# Fitting a nanobody to the minor tail protein

This site on the minor tail protein poses a mixed chemical problem. Acidic helical residues lie close to nonpolar side chains, and the neighboring loops carry prolines and charges of both signs. A binder has to cover the greasy surface without stranding charged groups away from water or a partner.

Target sequence: MTHPDTDPDNPVNAMNGDEFPLPAVLTVLVGSNDRPFCTLGNLYRILGFLLKDRSVDPDDPDARGIPRAELIDEAIDVCRPWIVKQRPDLAVVAKTRATTDTGILSWIAEQESRFGATVTLAPLPKGGSK

Starting nanobody (VHH) sequence: EVQVVESGGGLVQPGGSLRLSCAASGFPSTIRIWYMAWYRQAPGNQHERVAIIFGNGKAFYRDSVKGRFTISRDNAKNTGYLQMNSLKSEDTAVYYCATETYDPLDFDNWYKYWGQGTQVTVSS

Predicted structure:
């Protein structure tokens, strides 16, 4: 009864979801900045979307130029459990043992056949102040 | 109850040093710190972020304090520090610690906490 797409407690039922390639989602789930399964552009897009309501430093003019690349693995760690909450079926995906580009592409294709080519995700909830 | 308390402020001559502490307590064991940051506000000015440190240890600084201030964390004590060296009169302000936390088991539990501030005065 509680399929992720129809679960009223699933955040993706909110009206602000967007669609992402499965390899970008897999990079957050079982990859890293040093082991992406997608372009860096797609990795930055999914992390930027999931964290869009979280201010690192939007109002600090001295923070201009802080490279987001230095925070990618921290962003991955924060976003990983949020993706699992939205798509608990993806929690079964194990880290690939493949070490070559061809092996990684084959593993990605296998996951795409299991889970589809894209994933719809909502961003993390807005934070509060106390 | 989560509390954030600053300490270590005071009066110091130009060129001197101070170390501010930010003690965070009252977190359940599932809570993770997204960042700890120091802000300051002088009379008549808007507040500004001075330094920020993320959970992975990466730190970022306002240009006017780079090379003089160092932010650090002691993970075992949930305490952050701001070492302030080569202090100038322009560093005079109330310094505030902010900590943003999240619970990976409950994303509605994601809050930013502020201390009440500690005064730093740099004057001869």
């Amino acid at each position: 009864m509680t399929h992720p797409d129809t679960d009223p407690d699933n955040p993706v039922n909110a009206m602000n979801g967007d669609e992402f390639p499965l390899p970008a989602v897999l990079t957050v789930l079982v990859g890293s900045n040093d082991r992406p399964f997608c372009t860096l552009g797609n990795l930055y897009r999914i992390l930027g979307f999931l964290l869009k309501d979280r201010s690192v430093d939007p109002d600090d003019p001295d923070a201009r130029g802080i490279p987001r690349a230095e925070l990618i693995d921290e962003a991955i760690d924060v976003c990983r459990p949020w993706i699992v909450k939205q798509r608990p079926d993806l929690a079964v995906v194990a880290k690939t043992r493949a070490t070559t580009d061809t092996g990684i592409l084959s593993w990605i294709a296998e996951q795409e056949s299991r889970f589809g080519a894209t994933v719809t995700l909502a961003p993390l909830p807005k934070g509060g102040s106390k | 109850e989560v509390q954030v308390v600053e300490s270590g402020g005071g009066l110091v001559q130009p060129g001197g040093s101070l170390r501010l502490s930010c003690a965070a307590s009252g977190f359940p064991s599932t809570i993770r710190i997204w960042y700890m940051a120091w802000y300051r506000q002088a009379p008549g000015n808007q507040h500004e972020r001075v330094a920020i440190i993320f959970g992975n240890g990466k730190a970022f600084y306002r240009d006017s304090v780079k090379g003089r201030f160092t932010i650090s964390r002691d993970n075992a004590k949930n305490t952050g520090y701001l070492q302030m060296n080569s202090l100038k009169s322009e560093d005079t302000a109330v310094y505030y610690c902010a900590t943003e936390t999240y619970d990976p088991l409950d994303f509605d539990n994601w809050y930013k906490y502020w201390g009440q501030g500690t005064q730093v005065t740099v004057s001869s």

Every complex described here is a computed model, and every outcome is a prediction drawn from such models, not a measurement. Residues are numbered sequentially along each chain, not by an antibody scheme. Each design is made from, and compared with, the working design, meaning the best one so far.

## 1. I31V+N56R

Binder I31, in CDR1, has no steady contact with the target. N56, in CDR2, rests against target E74 and makes a backbone hydrogen bond to it. The pair of edits is predicted to be helpful, and both enter the working design.

V31 stays out of contact. R56 keeps the interactions with target E74, reaches D73 and forms a salt bridge with D77. A positive side chain beside this acidic stretch is the likely benefit, although this design alone cannot separate the edits.

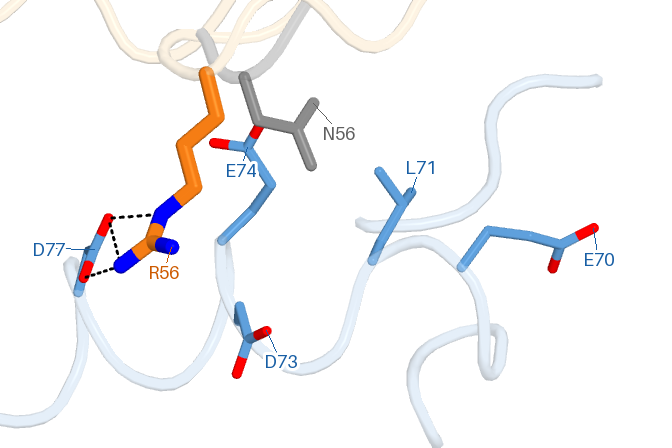
N56R near target E70, L71, D73, E74 and D77, with the old side chain gray, the new one orange and target residues blue. Dashes in these pictures mark polar contacts in a single prediction; the text follows the consensus of the predictions, so the two can differ.

## 2. W110Y

Binder W110, in CDR3, lies against target R54, V78 and L124. With tyrosine here, predicted affinity decreases sharply, so tryptophan stays.

Y110 still meets target R54 and L124 but loses V78. The smaller ring probably cannot span the surface that the indole covers, and a new salt bridge from binder E100 to target R54 does not compensate.

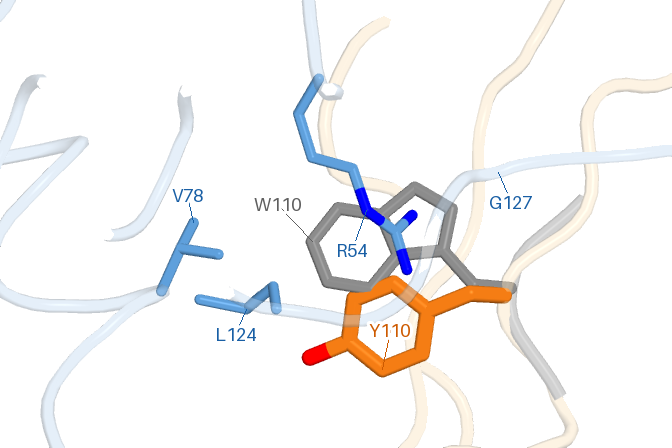
W110Y with target R54, V78, L124 and G127.

## 3. F60Y

In CDR2, binder F60 touches target P58, E70 and L71. The design ranks lower, and the edit is dropped.

Y60 stays against target E70 and hydrogen-bonds to its backbone, but leaves P58 and L71. Satisfying the hydroxyl may draw the ring away from nonpolar packing that is worth more than the new bond.

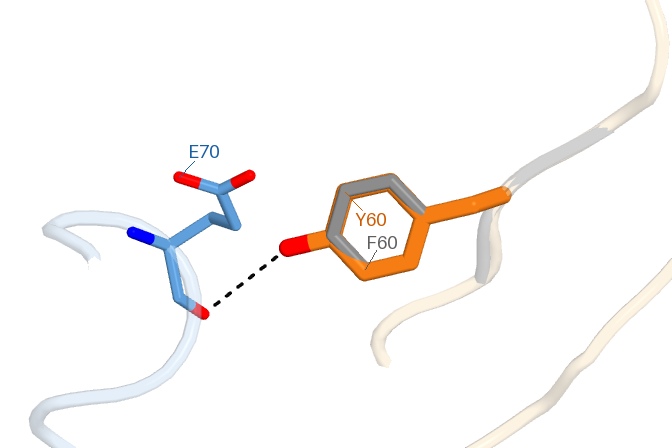
F60Y beside target E70, with the old binder laid onto the new pose.

## 4. W34L+D108Q

Binder W34, in CDR1, contacts target R54, S55, V56 and V78, while D108, in CDR3, only grazes target P125. Predicted affinity increases, and both edits are carried forward.

L34 touches only target V56, and Q108 settles against target P125. Leucine may fit more easily than a bulky ring, or a neutral amide may suit the proline surface better than a carboxylate. Either edit could be responsible.

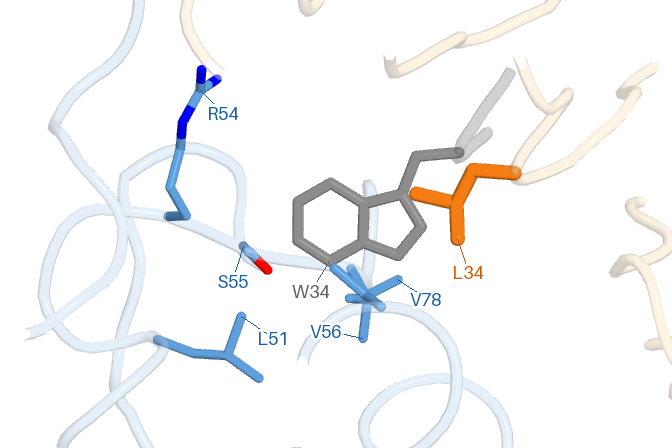
W34L among target L51, R54, S55, V56 and V78.

## 5. L34F+Q108D

Binder L34 sits against target V56, and binder Q108 against target P125. Changing them together is predicted to be harmful, and neither edit is kept.

F34 reaches target E74 and V78 as well as V56, whereas D108 merely brushes target P125, K126 and G128. The result agrees with design 4, but the same positions again change together, so their contributions remain unresolved.

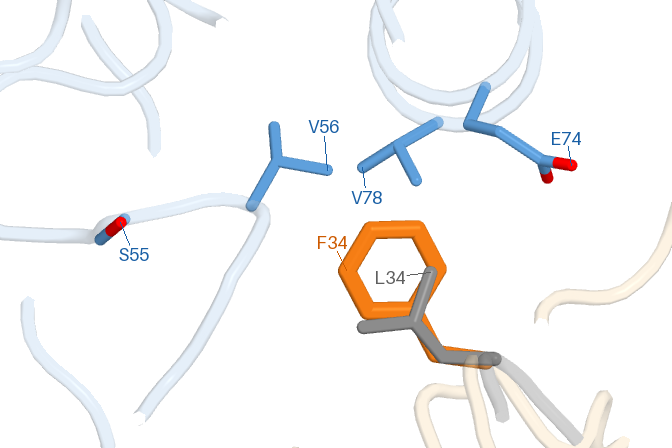
L34F with target S55, V56, E74 and V78.

## 6. W110Y

This edit now comes in a binder carrying L34 and Q108, where W110 still contacts target R54, V78 and L124. The design ranks far lower and is set aside.

Y110 loses all of those partners and touches only target G127. A large penalty in both backgrounds suggests that an aromatic ring alone is not enough, and that the indole's size or shape matters.

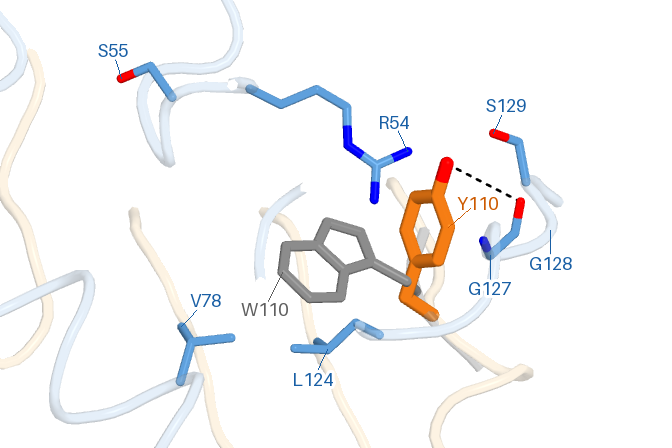
W110Y near target R54, V78, L124 and the G127 to S129 stretch.

## 7. F107R+Y111N

In CDR3, binder F107 nestles against target P81, W82, L124 and P125 and makes a backbone hydrogen bond to target R54. Binder Y111 touches target K130. Predicted affinity decreases greatly, leaving the working design unchanged.

R107 contacts target K52 and W82 and hydrogen-bonds to the backbone of L50, while N111 has no steady partner. The pose shifts, and binder F54 leaves target L71. A charge probably suits the nonpolar patch poorly, though removing Y111 may also contribute.

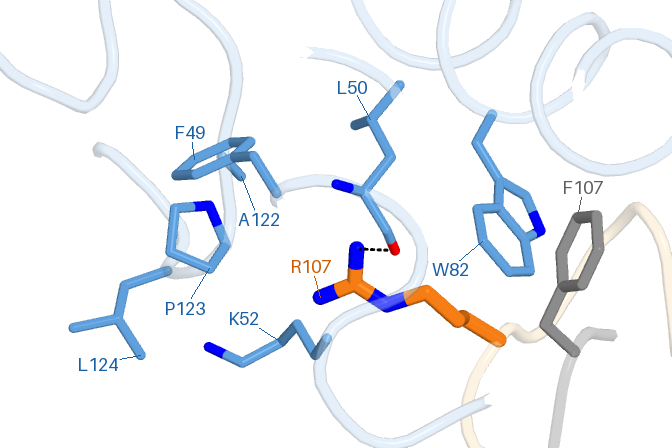
F107R with target L50, K52, W82 and L124.

## 8. R56N

Binder R56 lies along target D73 and E74, with a backbone hydrogen bond to E74 and a salt bridge to D77. It is also near the like-charged target R80. Restoring asparagine is predicted to be harmful, so R56 remains.

N56 keeps the backbone bond but loses the salt bridge and the packing. This reversal isolates position 56 and supports arginine as a source of the gain in design 1.

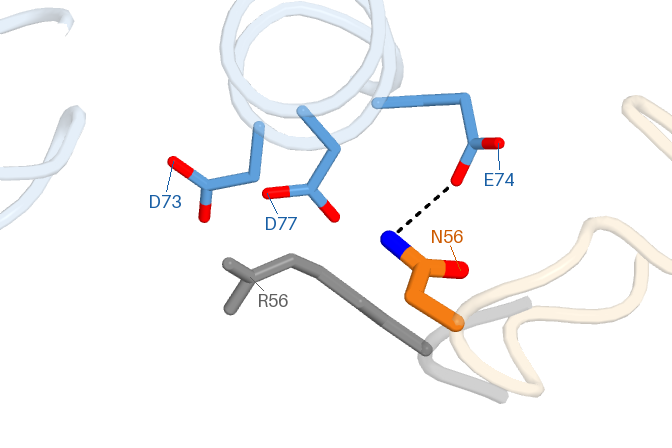
R56N beside target D73, E74 and D77.

## 9. Y102I+Q108R

Both residues belong to the binder's CDR3, where Y102 contacts target V78 and Q108 contacts target P125. The design ranks far lower and is discarded.

The variant cannot be placed on the target with confidence, so no contacts explain the drop or show which edit causes it.

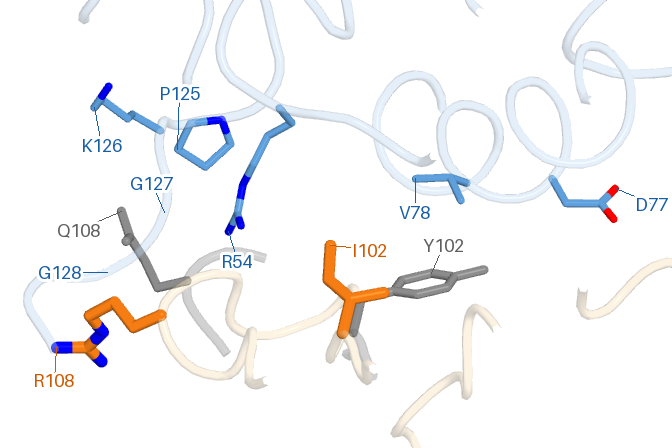
Y102I+Q108R laid onto the earlier design's pose, near target R54, D77, V78 and P125.

## 10. R56N+F60Y

Binder R56 engages target D73, E74 and D77, and binder F60 now rests on target R68, E70 and L71. The combination is predicted to be very harmful, and the working design stands.

N56 retains only a hydrogen bond to target E74, and Y60 touches only target E70. Binder K58 also loses E70. Each edit has ranked lower alone, and together they probably loosen much of CDR2.

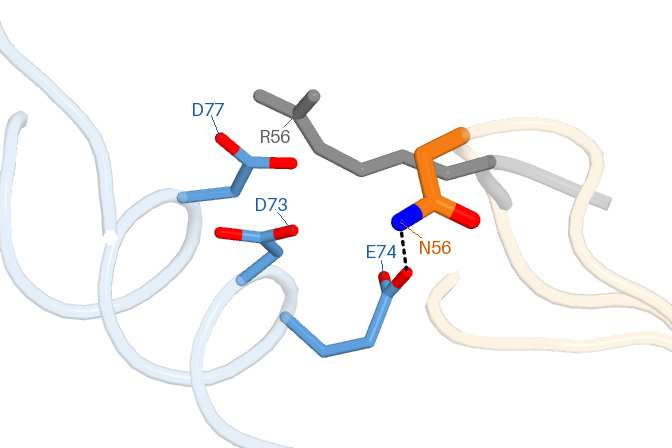
R56N with target D73, E74 and D77.

## 11. R56K

Lysine replaces the binder arginine that pairs with target D77 and lies along D73 and E74. The edit is predicted to be harmless, with about the same rank, and the working design keeps R56.

K56 preserves the packing, the backbone bond to target E74 and the salt bridge to D77. The position appears to need a long, positive side chain more than arginine in particular.

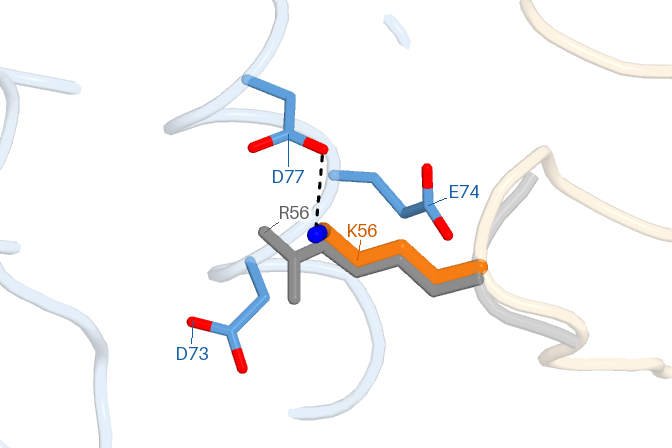
R56K next to target D73, E74 and D77.

## 12. F54Y+Y102V

Binder F54, in CDR2, contacts target P58, L71 and E74, and binder Y102 leans on target V78. Predicted affinity decreases, so both edits are left behind.

Y54 holds target L71 and E74 but loses P58, and V102 makes no steady contact. Valine may be too short to reach, and the added hydroxyl may displace the ring at 54. Neither effect is isolated.

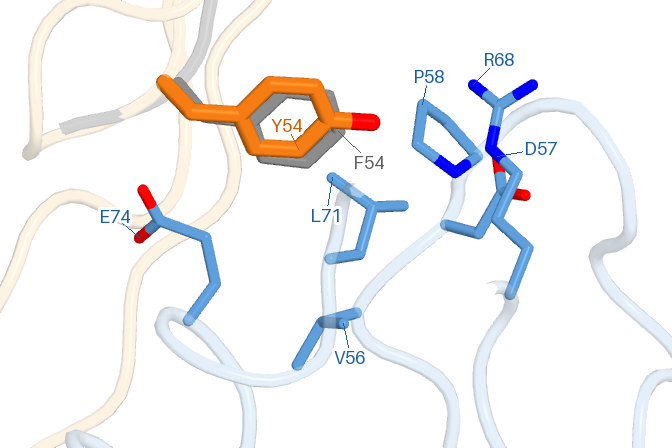
F54Y among target V56, P58, R68, L71 and E74.

## 13. R56S+W110S

Serine replaces both binder R56, which engages target D73, E74 and D77, and binder W110, which covers target R54, V78 and L124. The design ranks much lower and is not adopted.

No reliable pose emerges, so the new contacts are unknown. The earlier single edits suggest that losing either the charge or the indole is costly.

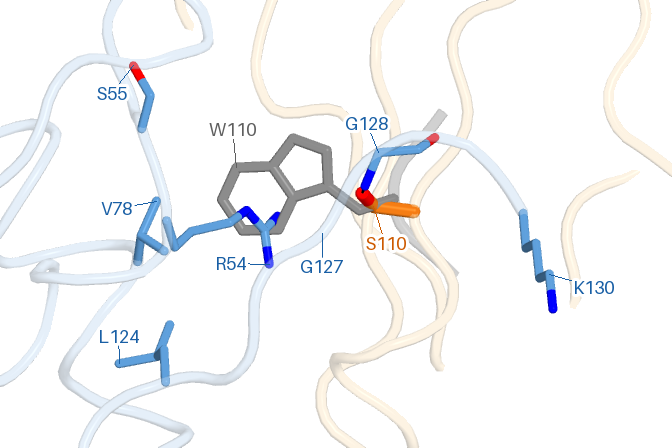
W110S with target R54, V78, L124 and G128.

## 14. F107N

Binder F107, whose ring meets target P81, W82, L124 and P125, now changes alone. Predicted affinity decreases steeply, and the edit is rejected.

N107 keeps the backbone hydrogen bond to target R54 and still touches W82 and P125, but loses P81 and L124. A small polar amide probably cannot replace a ring on this nonpolar surface.

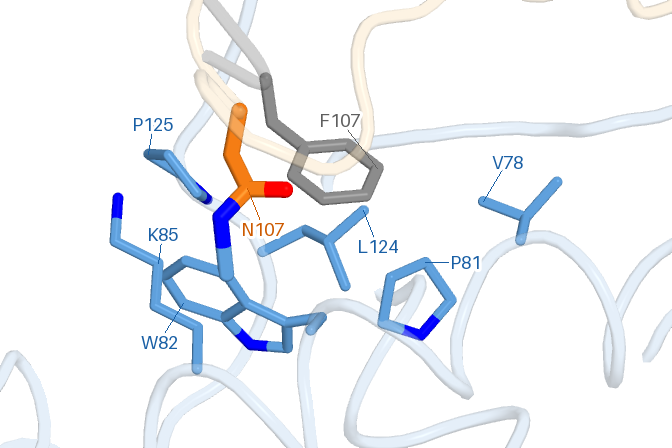
F107N near target P81, W82, L124 and P125.

## 15. W110I

Isoleucine takes the place of binder W110, the partner of target R54, V78 and L124. The edit is predicted to be very harmful, and W110 is retained.

The modeled placement is too uncertain to give contacts. Taken with the tyrosine results, this suggests that hydrophobicity cannot substitute for the broad, flat indole.

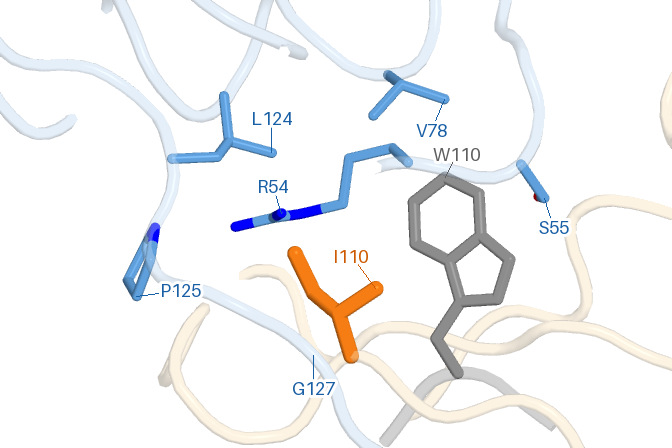
W110I with target R54, V78, L124 and P125.

## 16. F107Y

This edit adds a hydroxyl to binder F107, which contacts target P81, W82, L124 and P125 and bonds through its backbone to target R54. The design ranks higher and becomes the working design.

Y107 stays against target W82, L124 and P125 and hydrogen-bonds to the backbone of V78, giving up the P81 and R54 contacts. The likely advantage is a polar anchor gained with most of the ring's packing intact, unlike the exchange in F60Y.

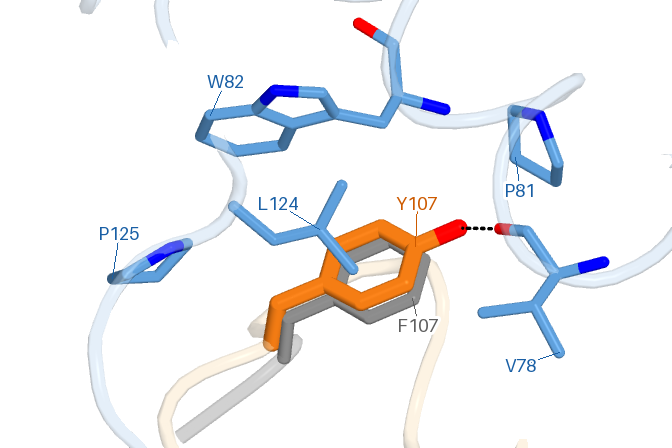
F107Y among target V78, P81, W82, L124 and P125.

## 17. R32W

Binder R32, in CDR1, hydrogen-bonds to the backbone of target D77. Predicted affinity decreases with tryptophan, so arginine stays.

W32 touches target P81, but the bond to D77 disappears, as does the backbone bond from binder G55 to target E74. The new nonpolar contact apparently does not repay those losses.

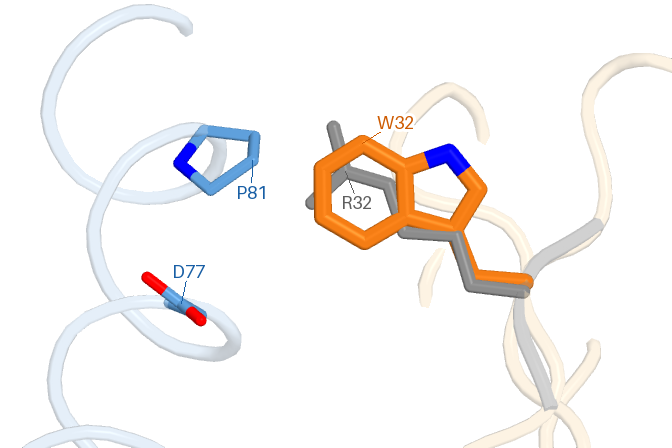
R32W beside target D77 and P81.

## 18. Y35F

Binder Y35, in CDR1, rests against target P58. Removing its hydroxyl is predicted to be harmless but brings no clear gain, and Y35 is kept.

F35 makes the same contact, which suggests that the ring does the work here.

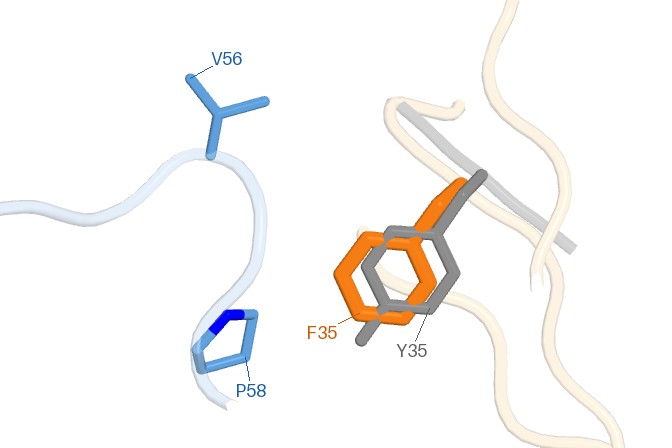
Y35F with target V56 and P58.

## The resulting nanobody

The best design overall is design 16, which carries I31V+W34L+N56R+F107Y+D108Q. It ranks far higher than the starting nanobody, and its interface is predicted with confidence.

Final sequence: EVQVVESGGGLVQPGGSLRLSCAASGFPSTVRILYMAWYRQAPGNQHERVAIIFGRGKAFYRDSVKGRFTISRDNAKNTGYLQMNSLKSEDTAVYYCATETYDPLDYQNWYKYWGQGTQVTVSS

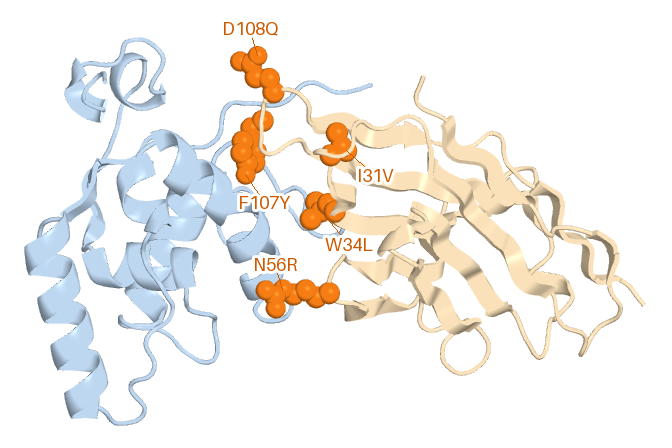
The whole final complex, with the target pale blue, the binder pale orange and side chains that differ from the start as orange spheres.

## What this target wants from a binder

In CDR3, the predictions favor large aromatic side chains on the target's nonpolar surface. Binder position 110 prefers tryptophan, spanning target R54, V78 and L124, over every replacement tried. Binder position 107 needs a ring against target W82, L124 and P125, with tyrosine ranking highest.

In CDR2, they favor arginine or lysine at 56, paired with target D77, and phenylalanine at 60 against target E70 and L71. In CDR1, arginine is preferred to tryptophan at 32, and either tyrosine or phenylalanine serves at 35. Binder L34 and Q108 are favored as a pair. The case for keeping binder F54 and Y102 also rests on combined edits, and V31 has no demonstrated role.

The predictions argue against shrinking binder W110, putting a small polar or probably a charged residue at 107, and replacing the long cation at 56 with a short neutral side chain. An added hydroxyl appears worthwhile only where it finds a partner while the ring keeps most of its packing.